# Antibody loops against a helix of a DksA/TraR zinc finger protein

A glutamate on a helix sat in the middle of this site, flanked by small alanines and by charges of both signs. The target was a zinc finger DksA/TraR C4-type domain-containing protein from Microbacterium, and the binder was an antibody Fv. All structures were computed, and effects on binding were inferred from them, not measured.

Target sequence: MSVDTAFSSAPTVDYTRTRQFLQKELEEREAAIRESRPTSAPNVDPVSWATSQATQRVIDQITAALERIDAGTYGRCIRCRGPIVAARLEIMPYAENCIDCQRDVDRR

Starting Fv: VH: EVQLQQSGAELVKPGASVKLSCTASGFTITTYSIHWVKQRPEQGLEWIGRIFSRDGSIKYDPKFQGKATITADTSSNTAYLQLSSLTSEDTAVYYCARRMSMDYWGQGTTLTVSS VL: DIVLTQSQKFMSTSVGDRVSVTCKASQNIDDYLAWYQQKPGQSPKALIYSASTRYSGVPDRFTGSGSGTDFTLTISNVQSEDLAEYFCQQYYGGTATFGGGTKLEIK

Computed backbone of the complex, before any changes:
């Protein structure tokens, strides 16, 4: 059953600067990954592959954060649905989890 | 390259249910919301709803609440639209699209509801 | 809730002309407005997002403008391949609705 969440309400906070910042970060990281794309198999150049995968994970987080801004659900933890502290979002605007849930994710 | 590949045309009887699919390549469906849009001749485009599987949020246009069920299977990178209690009003082309600004669209699936 | 009105259902123009397709929102939607082109028998193709930002590969002759409630897609130096229906779409507040469409005919 599809469930409509409170995250779907109309945006009341102006995230224009956050959107602009995230879009710039996205473009820069996408450019970086194109310039450093591994040319060898993963078993031949594992460091280059690990760097590429880590960069892609951040690209995915930034992309999803931009989507959450547009969808009106930005600022809520994707695991527990609780608020992400504003100070955390100021430092890492693409953060998806509150600090407690992030510690659980990092432990895995 | 980004692509949304939709399932083939369907011919179904009134009262039945149907499940349409939209398989993504070139991106992971958890990264973007996936939208379903209905188009009938002379009726234009009607937003059905969307799923953003990364945070589990789903939203429907009120007109389709109870008619449409949107789901996703992240392991197959596929989104689904199920339509229930079909009538002739459900005869249409159905599109899937990516993102709130719908930057990529599938090729469309024609659904015909006929006795 | 949010209604998008494209007051001109049909427009006729000539190659080389400049034409403007309008879209009016029933409430302020800031810049959460996209434009699409749909040629006969095809799925929609994305042209513009955030009211004025062109997607990669979209010709410079397509220009989006406006914010708030009044939006315009301007096609300068119209080409024969621009024969299509043009739709606006809002995505304010996590929902979407479409305008009724404007069919552009080229003489």
């Amino acid at each position: 059953m599809s469930v409509d969440t409170a995250f779907s309400s109309a945006p009341t906070v102006d995230y224009t600067r956050t959107r602009q910042f995230l879009q710039k970060e996205l473009e820069e990281r996408e450019a970086a990954i194109r310039e450093s794309r591994p040319t060898s198999a993963p078993n031949v150049d594992p460091v280059s592959w690990a760097t590429s995968q880590a960069t892609q994970r951040v690209i995915d987080q930034i992309t999803a954060a931009l989507e959450r801004i547009d969808a009106g659900t930005y600022g809520r933890c994707i695991r527990c649905r609780g608020p992400i502290v504003a100070a955390r979002l100021e430092i890492m605007p693409y953060a998806e989890n509150c600090i407690d849930c992030q510690r659980d994710v990092d432990r895995r | 390259e980004v692509q949304l590949q939709q399932s083939g045309a369907e011919l179904v009887k009134p009262g039945a249910s149907v499940k349409l699919s939209c398989t993504a390549s070139g991106f992971t469906i958890t990264t973007y919301s996936i939208h379903w849009v209905k188009q009938r001749p002379e009726q234009g485009l009607e937003w059905i709803g969307r799923i953003f599987s990364r945070d589990g949020s789903i939203k429907y246009d009120p007109k389709f609440q109870g008619k449409a069920t949107i789901t996703a299977d992240t392991s197959s990178n596929t989104a689904y639209l199920q339509l229930s209690s079909l009538t002739s009003e459900d005869t249409a082309v159905y599109y899937c699209a990516r993102r709130m600004s719908m930057d990529y669209w599938g090729q469309g699936t024609t659904l015909t509801v006929s006795s | 809730d949010i209604v998008l009105t494209q007051s001109q259902k049909f427009m006729s123009t000539s190659v080389g002309d400049r034409v403007s397709v309008t879209c009016k929102a029933s409430q302020n939607i800031d810049d959460y407005l996209a434009w699409y082109q749909q040629k006969p028998g095809q799925s929609p193709k994305a042209l513009i997002y955030s009211a004025s930002t062109r997607y990669s590969g979209v010709p410079d002759r397509f220009t989006g403008s406006g914010s708030g409630t009044d939006f315009t897609l301007t096609i300068s130096n119209v080409q024969s391949e621009d024969l299509a229906e043009y739709f606006c779409q809002q995505y304010y507040g996590g929902t979407a609705t479409f305008g009724g469409g404007t069919k552009l005919e080229i003489k």

Residues are numbered sequentially along each chain, not by an antibody scheme. Binder residues carry VH or VL; all others belong to the target.

At the start, the central glutamate, Glu67, accepted a hydrogen bond from VH Ser33. VH Phe52 and VH Met100 lay along the same helix, VL Tyr32 and VL Tyr91 met Asp70, and salt bridges joined VH Arg54 to Glu96 and VL Asp31 to Arg19. Each candidate was made from, and compared with, the best design so far, called the parent.

## Aromatic residues along the helix

The first candidate combined VH Phe52His and VH Arg54Lys and was predicted to bind far worse. In the parent, the phenyl ring covered Ala64, Glu67 and Arg68, while the arginine touched Ala64 and paired with Glu96. The candidate could not be placed reliably. A more polar ring or a shorter cation could each have been responsible.

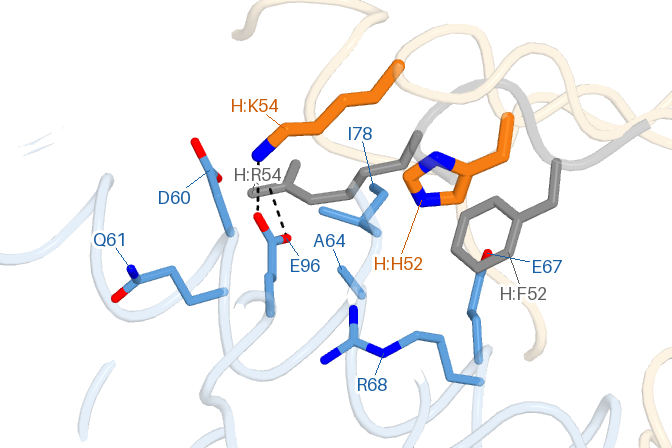
VH Phe52His and VH Arg54Lys near Ala64, Glu67, Arg68 and Glu96, with old side chains gray, new ones orange and target residues blue. Dashes in these pictures mark polar contacts in a single prediction; the text follows the consensus of the predictions, so the two can differ.

VL Tyr91Val, on its own, was predicted to bind much worse. The tyrosine had rested against Asp70, and with valine no dependable complex emerged. The short branched side chain probably could not span the same space or support the neighbouring loops.

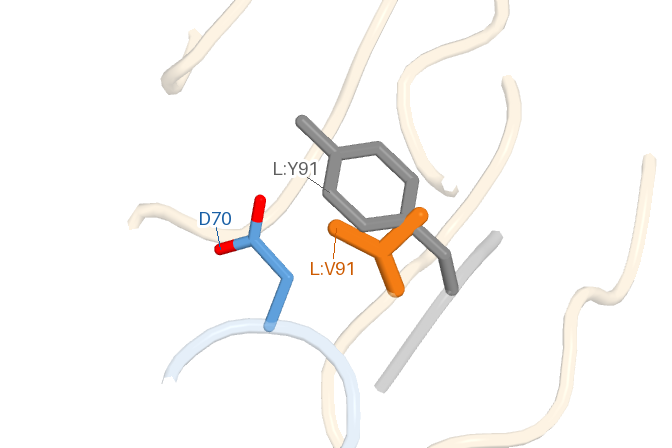
VL Tyr91Val beside Asp70.

Predicted binding was also far worse with VH Phe52Ser and VH Arg99Asn, and the binding mode became uncertain. The arginine had only grazed Glu67, so losing the ring's broad contact with the helix was the likelier cause, although the swaps were not separated.

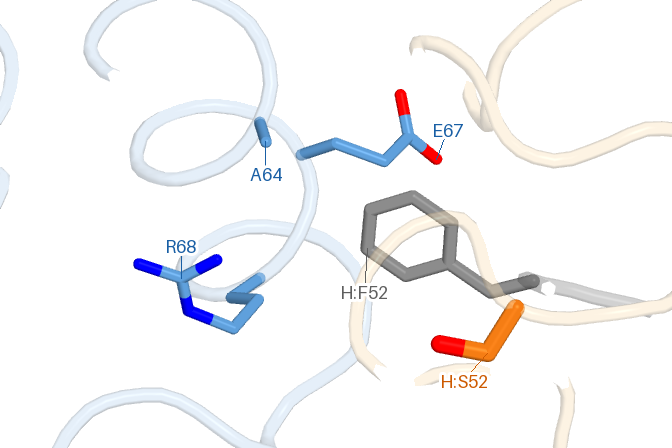
VH Phe52Ser near Ala64, Glu67 and Arg68, with the candidate laid onto the parent's pose.

With VH Phe52Trp alone, the Fv was predicted to bind far worse and had no well-defined position. Aromatic character was thus not enough. The surface over Ala64 and Glu67 seemed to suit the size and shape of a single nonpolar ring.

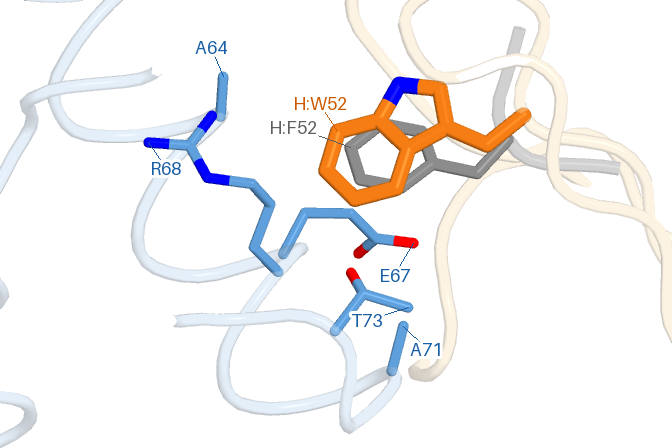
VH Phe52Trp among Ala64, Glu67, Arg68, Ala71 and Thr73.

## The VH loops CDR-H1 and CDR-H2

The candidate carrying VH Gly56Asn was predicted to bind better and became the parent. Glycine had only brushed Arg81, whereas asparagine hydrogen-bonded to it through the backbone and touched Met1. VH Asp55 gained a salt bridge with Arg68 and VH Thr31 reached Asp60, while VH Phe52 left Arg68 and VH Arg54 left Ala64. The benefit may have come from the whole loop settling differently.

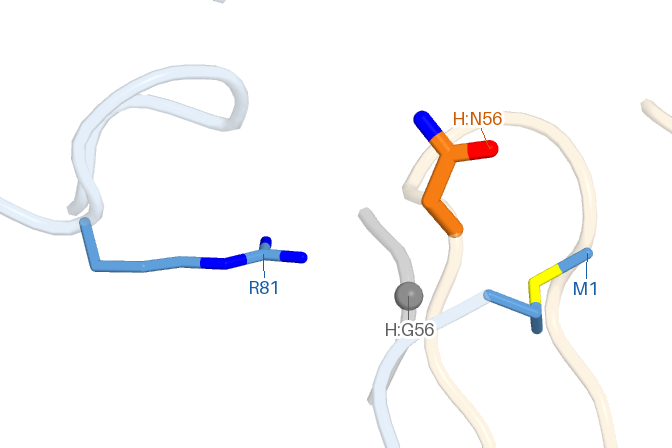
VH Gly56Asn with Met1 and Arg81.

VH Thr31Val with VH Ser57Asp was predicted to bind better than that parent, and both swaps were kept. Valine, which has threonine's shape but a methyl in place of the hydroxyl, contacted Thr63 as well as Asp60. The aspartate lay only loosely near Thr73 and Arg81. VH Ser33 added a backbone hydrogen bond to Glu67, and VL Asp31 lost its salt bridge with Arg19. Neither swap could be credited alone.

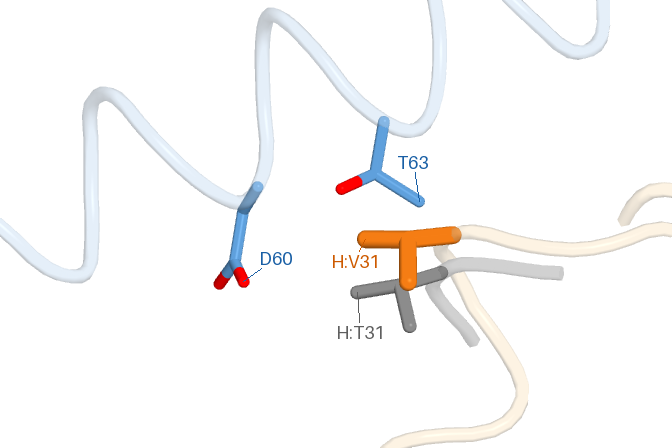
VH Thr31Val against Asp60 and Thr63.

A candidate with VH Ser33Glu, VH Arg50Ile and VL Gly93Arg was predicted to bind much worse, with no trustworthy arrangement on the target. The serine had hydrogen-bonded to Glu67, and the other two residues had merely skirted Ala71. Placing one carboxylate against another was a plausible cause.

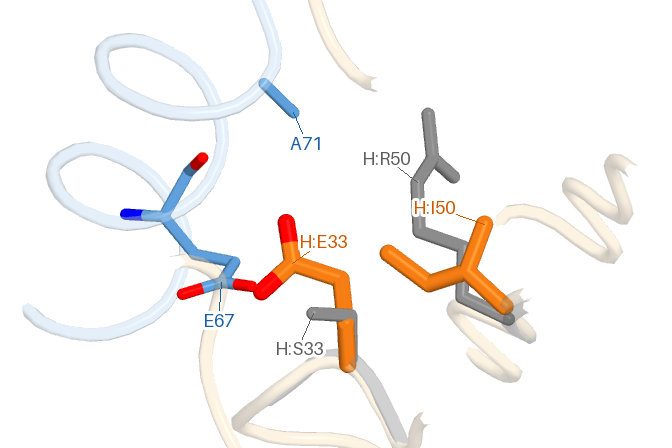
VH Ser33Glu and VH Arg50Ile near Glu67 and Ala71, with the candidate laid onto the parent's pose.

## The VL loops and the loop facing Arg68

VL Asp30Thr left predicted binding about the same, and the parent stayed. A marginal contact with Thr12 disappeared, and VL Tyr32 gained a hydrogen bond to the backbone of Ile69. This peripheral position appeared to contribute little.

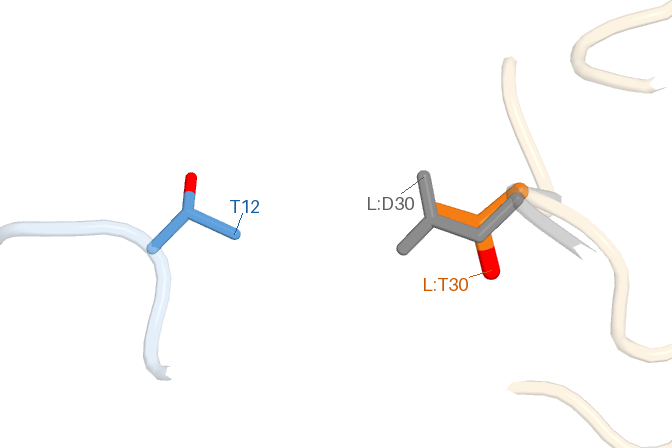
VL Asp30Thr near Thr12.

Together, VH Phe52Asp, VH Asp55Glu and VH Met100Leu were predicted to bind far worse. No reliable complex was obtained. In the parent, the ring covered Ala64 and Glu67, the aspartate paired with Arg68, and the methionine lay over Asp70 and Ala71. A new negative charge beside Glu67 was probably unfavourable, but any of the swaps could have contributed.

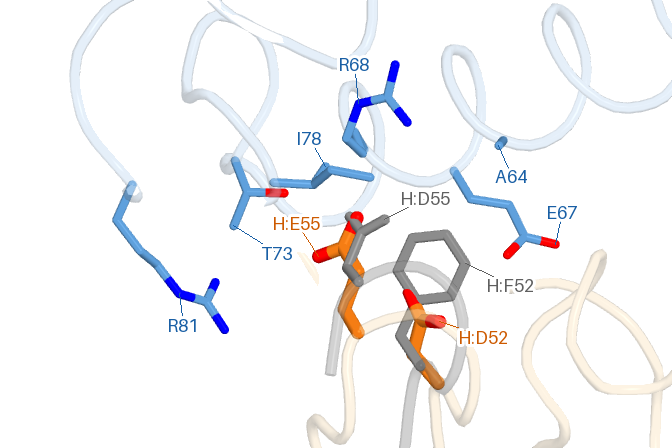
VH Phe52Asp and VH Asp55Glu near Ala64, Glu67, Arg68, Ile78 and Arg81.

The combination of VH Ser33Thr, VH Asp55Leu and VL Gly93Arg was predicted to bind worse. Threonine preserved the hydrogen bonds to Glu67, and the new arginine found no lasting partner. Leucine touched Thr73 but gave up the aspartate's contacts with Arg68, Ile78 and Arg81. The Fv moved, taking VH Val31 off Asp60 and Thr63, which suggested that the lost salt bridge had helped hold it in register.

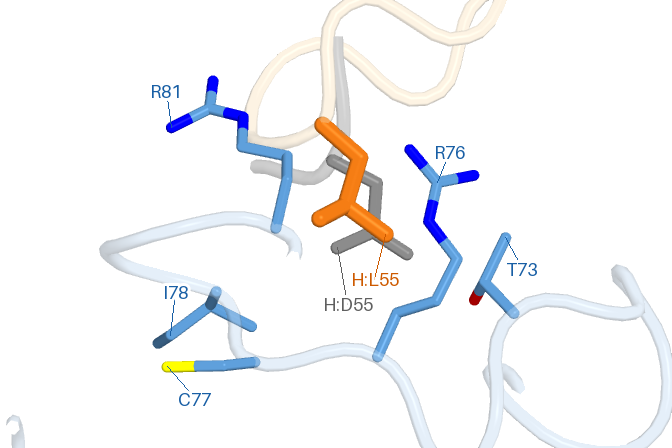
VH Asp55Leu near Thr73, Ile78 and Arg81, with the parent laid onto the new pose.

For VH Asp55Glu with VL Gly94Asp, the prediction was much worse binding and an unresolved placement. Glutamate retained the charge that had paired with Arg68 but added a methylene. The glycine had made a backbone-to-backbone hydrogen bond with Ala71, and its replacement brought bulk and negative charge near Asp70. Either swap might have disturbed a close fit.

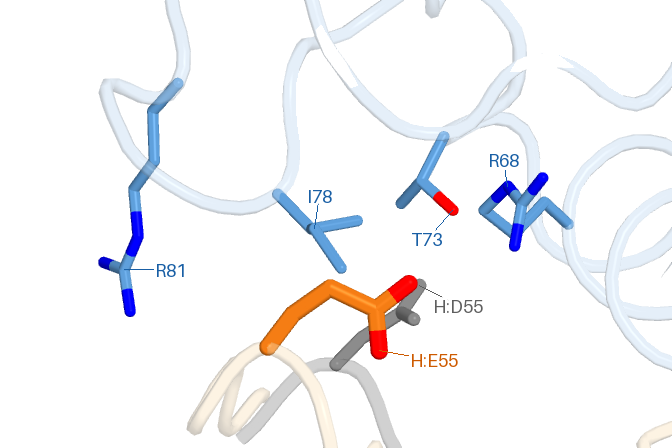
VH Asp55Glu among Arg68, Thr73, Ile78 and Arg81.

VH Arg50Val and VL Gly93His gave a candidate predicted to bind worse. Both original residues had lain lightly against Ala71. Valine made no persistent contact, while histidine formed a main-chain hydrogen bond with the backbone of Asp70. The Fv slid, and VH Phe52 exchanged Ala64 for Ala71, so the new bond apparently did not offset the displacement.

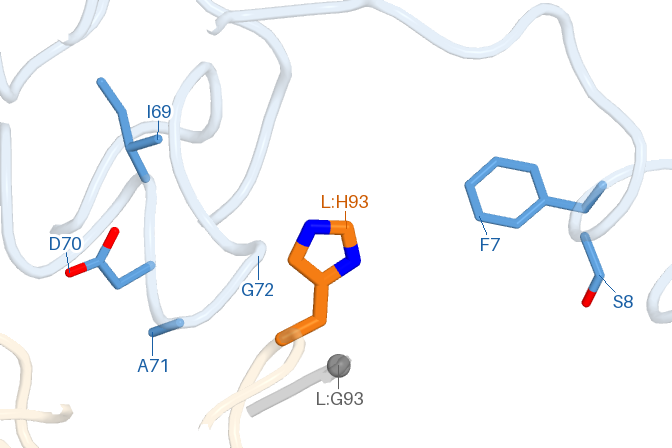
VL Gly93His near Ile69, Asp70, Ala71 and Gly72.

No appreciable change in binding was predicted for VL Ile29Val, which was not kept. Neither side chain engaged the target consistently, and an added contact between VH Ser33 and Glu67 brought no evident benefit.

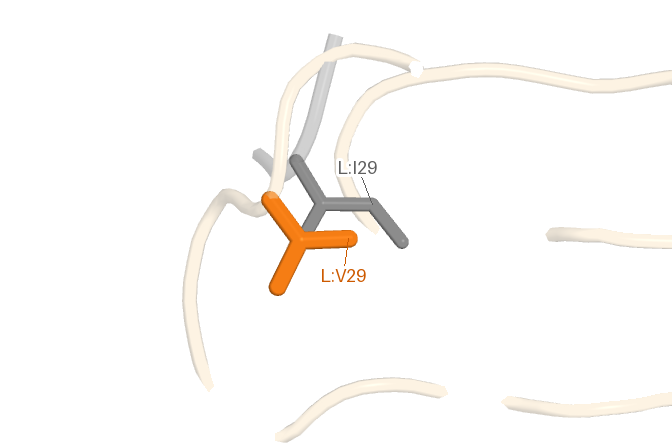
VL Ile29Val, with no target residue close enough to be drawn.

The candidate bearing VH Asp55Tyr, VH Met100Val and VL Tyr92Leu was predicted to bind far worse and could not be positioned with confidence. It removed the charge facing Arg68 and shortened the side chain over Asp70 and Ala71. The VL tyrosine had only skimmed Ser8 to Thr12, making the VH swaps the likelier causes.

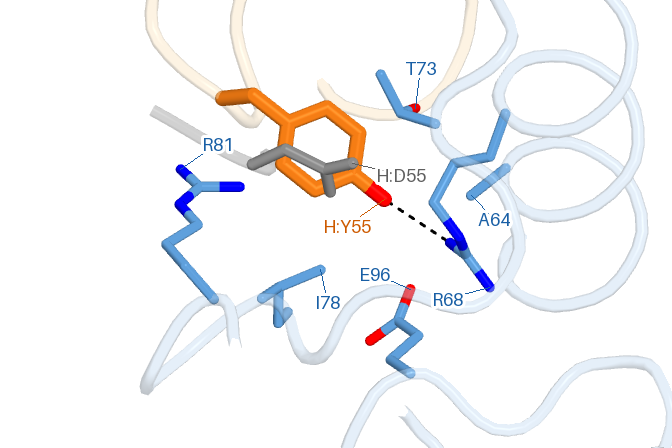
VH Asp55Tyr near Arg68, Thr73, Ile78 and Arg81.

## The helix face from Asp60 to Ala71

VH Val31Tyr paired with VL Gly94Asn was predicted to bind worse. Tyrosine kept Asp60 but contacted Ala64 instead of Thr63, and asparagine lost the glycine's backbone bond to Ala71. In the displaced complex, VH Arg99 gained a salt bridge with Glu67, while VH Asn56 lost its bond to Arg81. Added bulk at either position may have moved the Fv.

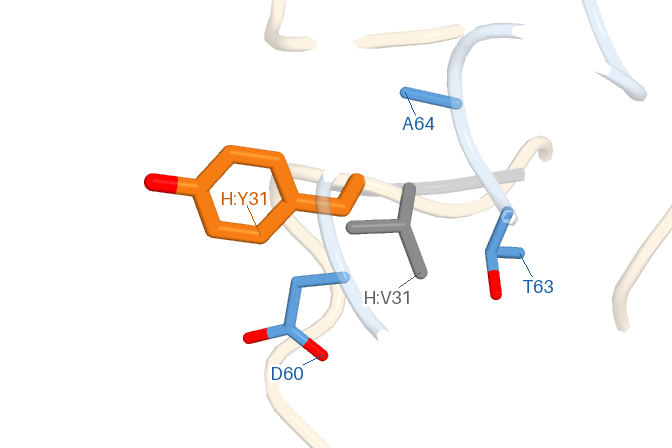
VH Val31Tyr with Asp60, Thr63 and Ala64.

The single swap VH Val31Lys was predicted to bind worse. Although Asp60 offered an opposite charge, lysine formed no salt bridge and touched only Thr63. The bond between VL Gly94 and Ala71 also disappeared. A compact branched side chain seemed to fit this spot better than a long, flexible one.

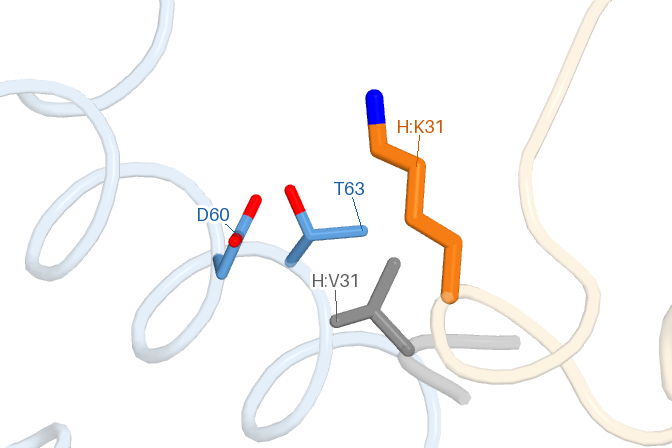
VH Val31Lys beside Asp60 and Thr63.

Far worse binding was predicted for VH Arg50Met, VH Asp55Arg and VH Met100Tyr together. The Fv adopted another orientation, in which the new arginine paired with Asp60 and Glu96 but sat near the positive Arg68. Tyrosine covered Glu67, Asp70 and Ala71 without the former backbone bond to Glu67, and the new methionine only grazed Glu67. The new salt bridges evidently did not make up for the original arrangement.

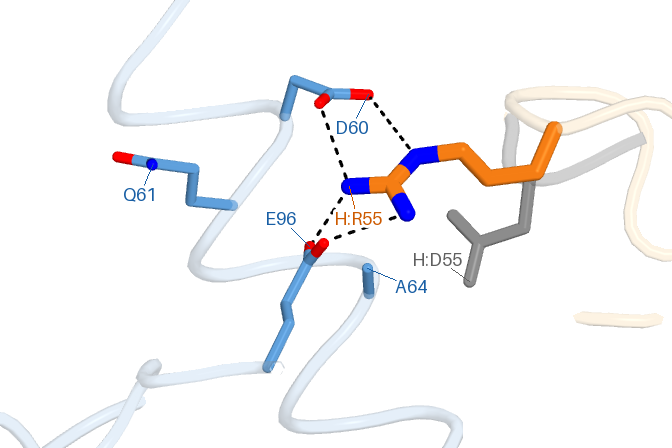
VH Asp55Arg near Asp60, Gln61, Ala64 and Glu96, with the parent laid onto the new pose.

VH Val31Ile, VH Ser33His and VL Tyr32Lys were together predicted to bind better, and all were kept. Isoleucine retained Asp60 and Thr63. Histidine maintained both hydrogen bonds to Glu67 and also lay against it, as VH Tyr32 and VH Arg99 now did. Lysine stayed on Asp70 but lacked the tyrosine's hydrogen bond to Arg19. VH Met100 lost its backbone bond to Glu67, and VH Arg99 came near the similarly charged Arg19. Fuller enclosure of Glu67 may have outweighed these costs, though no swap was isolated.

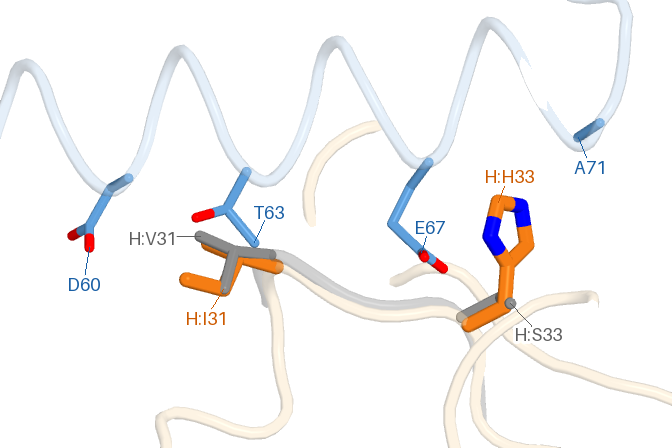
VH Val31Ile and VH Ser33His with Asp60, Thr63, Glu67 and Ala71.

## The resulting interface

That candidate was the best overall. It was predicted to bind far better than the starting Fv, in a confidently modelled complex, and differed from it by VH Thr31Ile, VH Ser33His, VH Gly56Asn, VH Ser57Asp and VL Tyr32Lys.

Final Fv: VH: EVQLQQSGAELVKPGASVKLSCTASGFTITIYHIHWVKQRPEQGLEWIGRIFSRDNDIKYDPKFQGKATITADTSSNTAYLQLSSLTSEDTAVYYCARRMSMDYWGQGTTLTVSS VL: DIVLTQSQKFMSTSVGDRVSVTCKASQNIDDKLAWYQQKPGQSPKALIYSASTRYSGVPDRFTGSGSGTDFTLTISNVQSEDLAEYFCQQYYGGTATFGGGTKLEIK

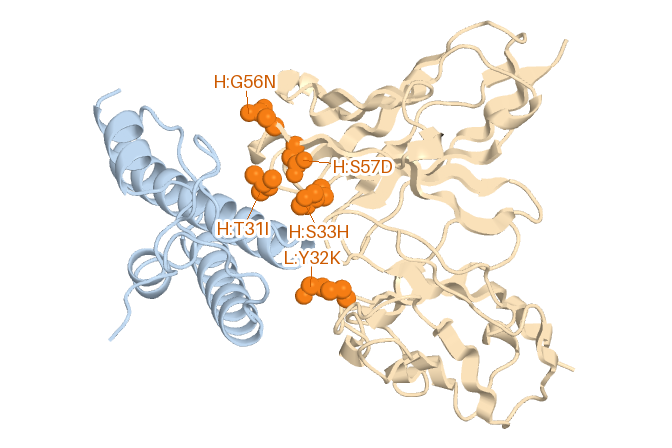
The whole final complex, with the target pale blue, the binder pale orange and side chains that differ from the start as orange spheres.

The predictions favoured a binder that surrounded Glu67, with a hydrogen-bond donor such as histidine at VH 33, a salt bridge from VH Arg99, and contact from VH Tyr32 and VH Phe52. Asp60 and Thr63 were best met by a branched aliphatic residue at VH 31. Around Asp70 and Ala71, the favoured designs retained VL Tyr91, VH Met100 and the backbone bond from VL Gly94. Beside the helix, they paired VH Asp55 with Arg68 and VH Arg54 with Glu96, and asparagine was preferred to glycine at VH 56.

The clearest swaps to avoid, each tested alone, were tryptophan at VH 52, valine at VL 91 and lysine at VH 31. Acidic residues facing Glu67 and replacements of VH Asp55, VH Met100 or VL Gly94 were also disfavoured, though only in combinations. Overall, the predictions favoured closer contact within the existing orientation over new bonds that came with moving the Fv.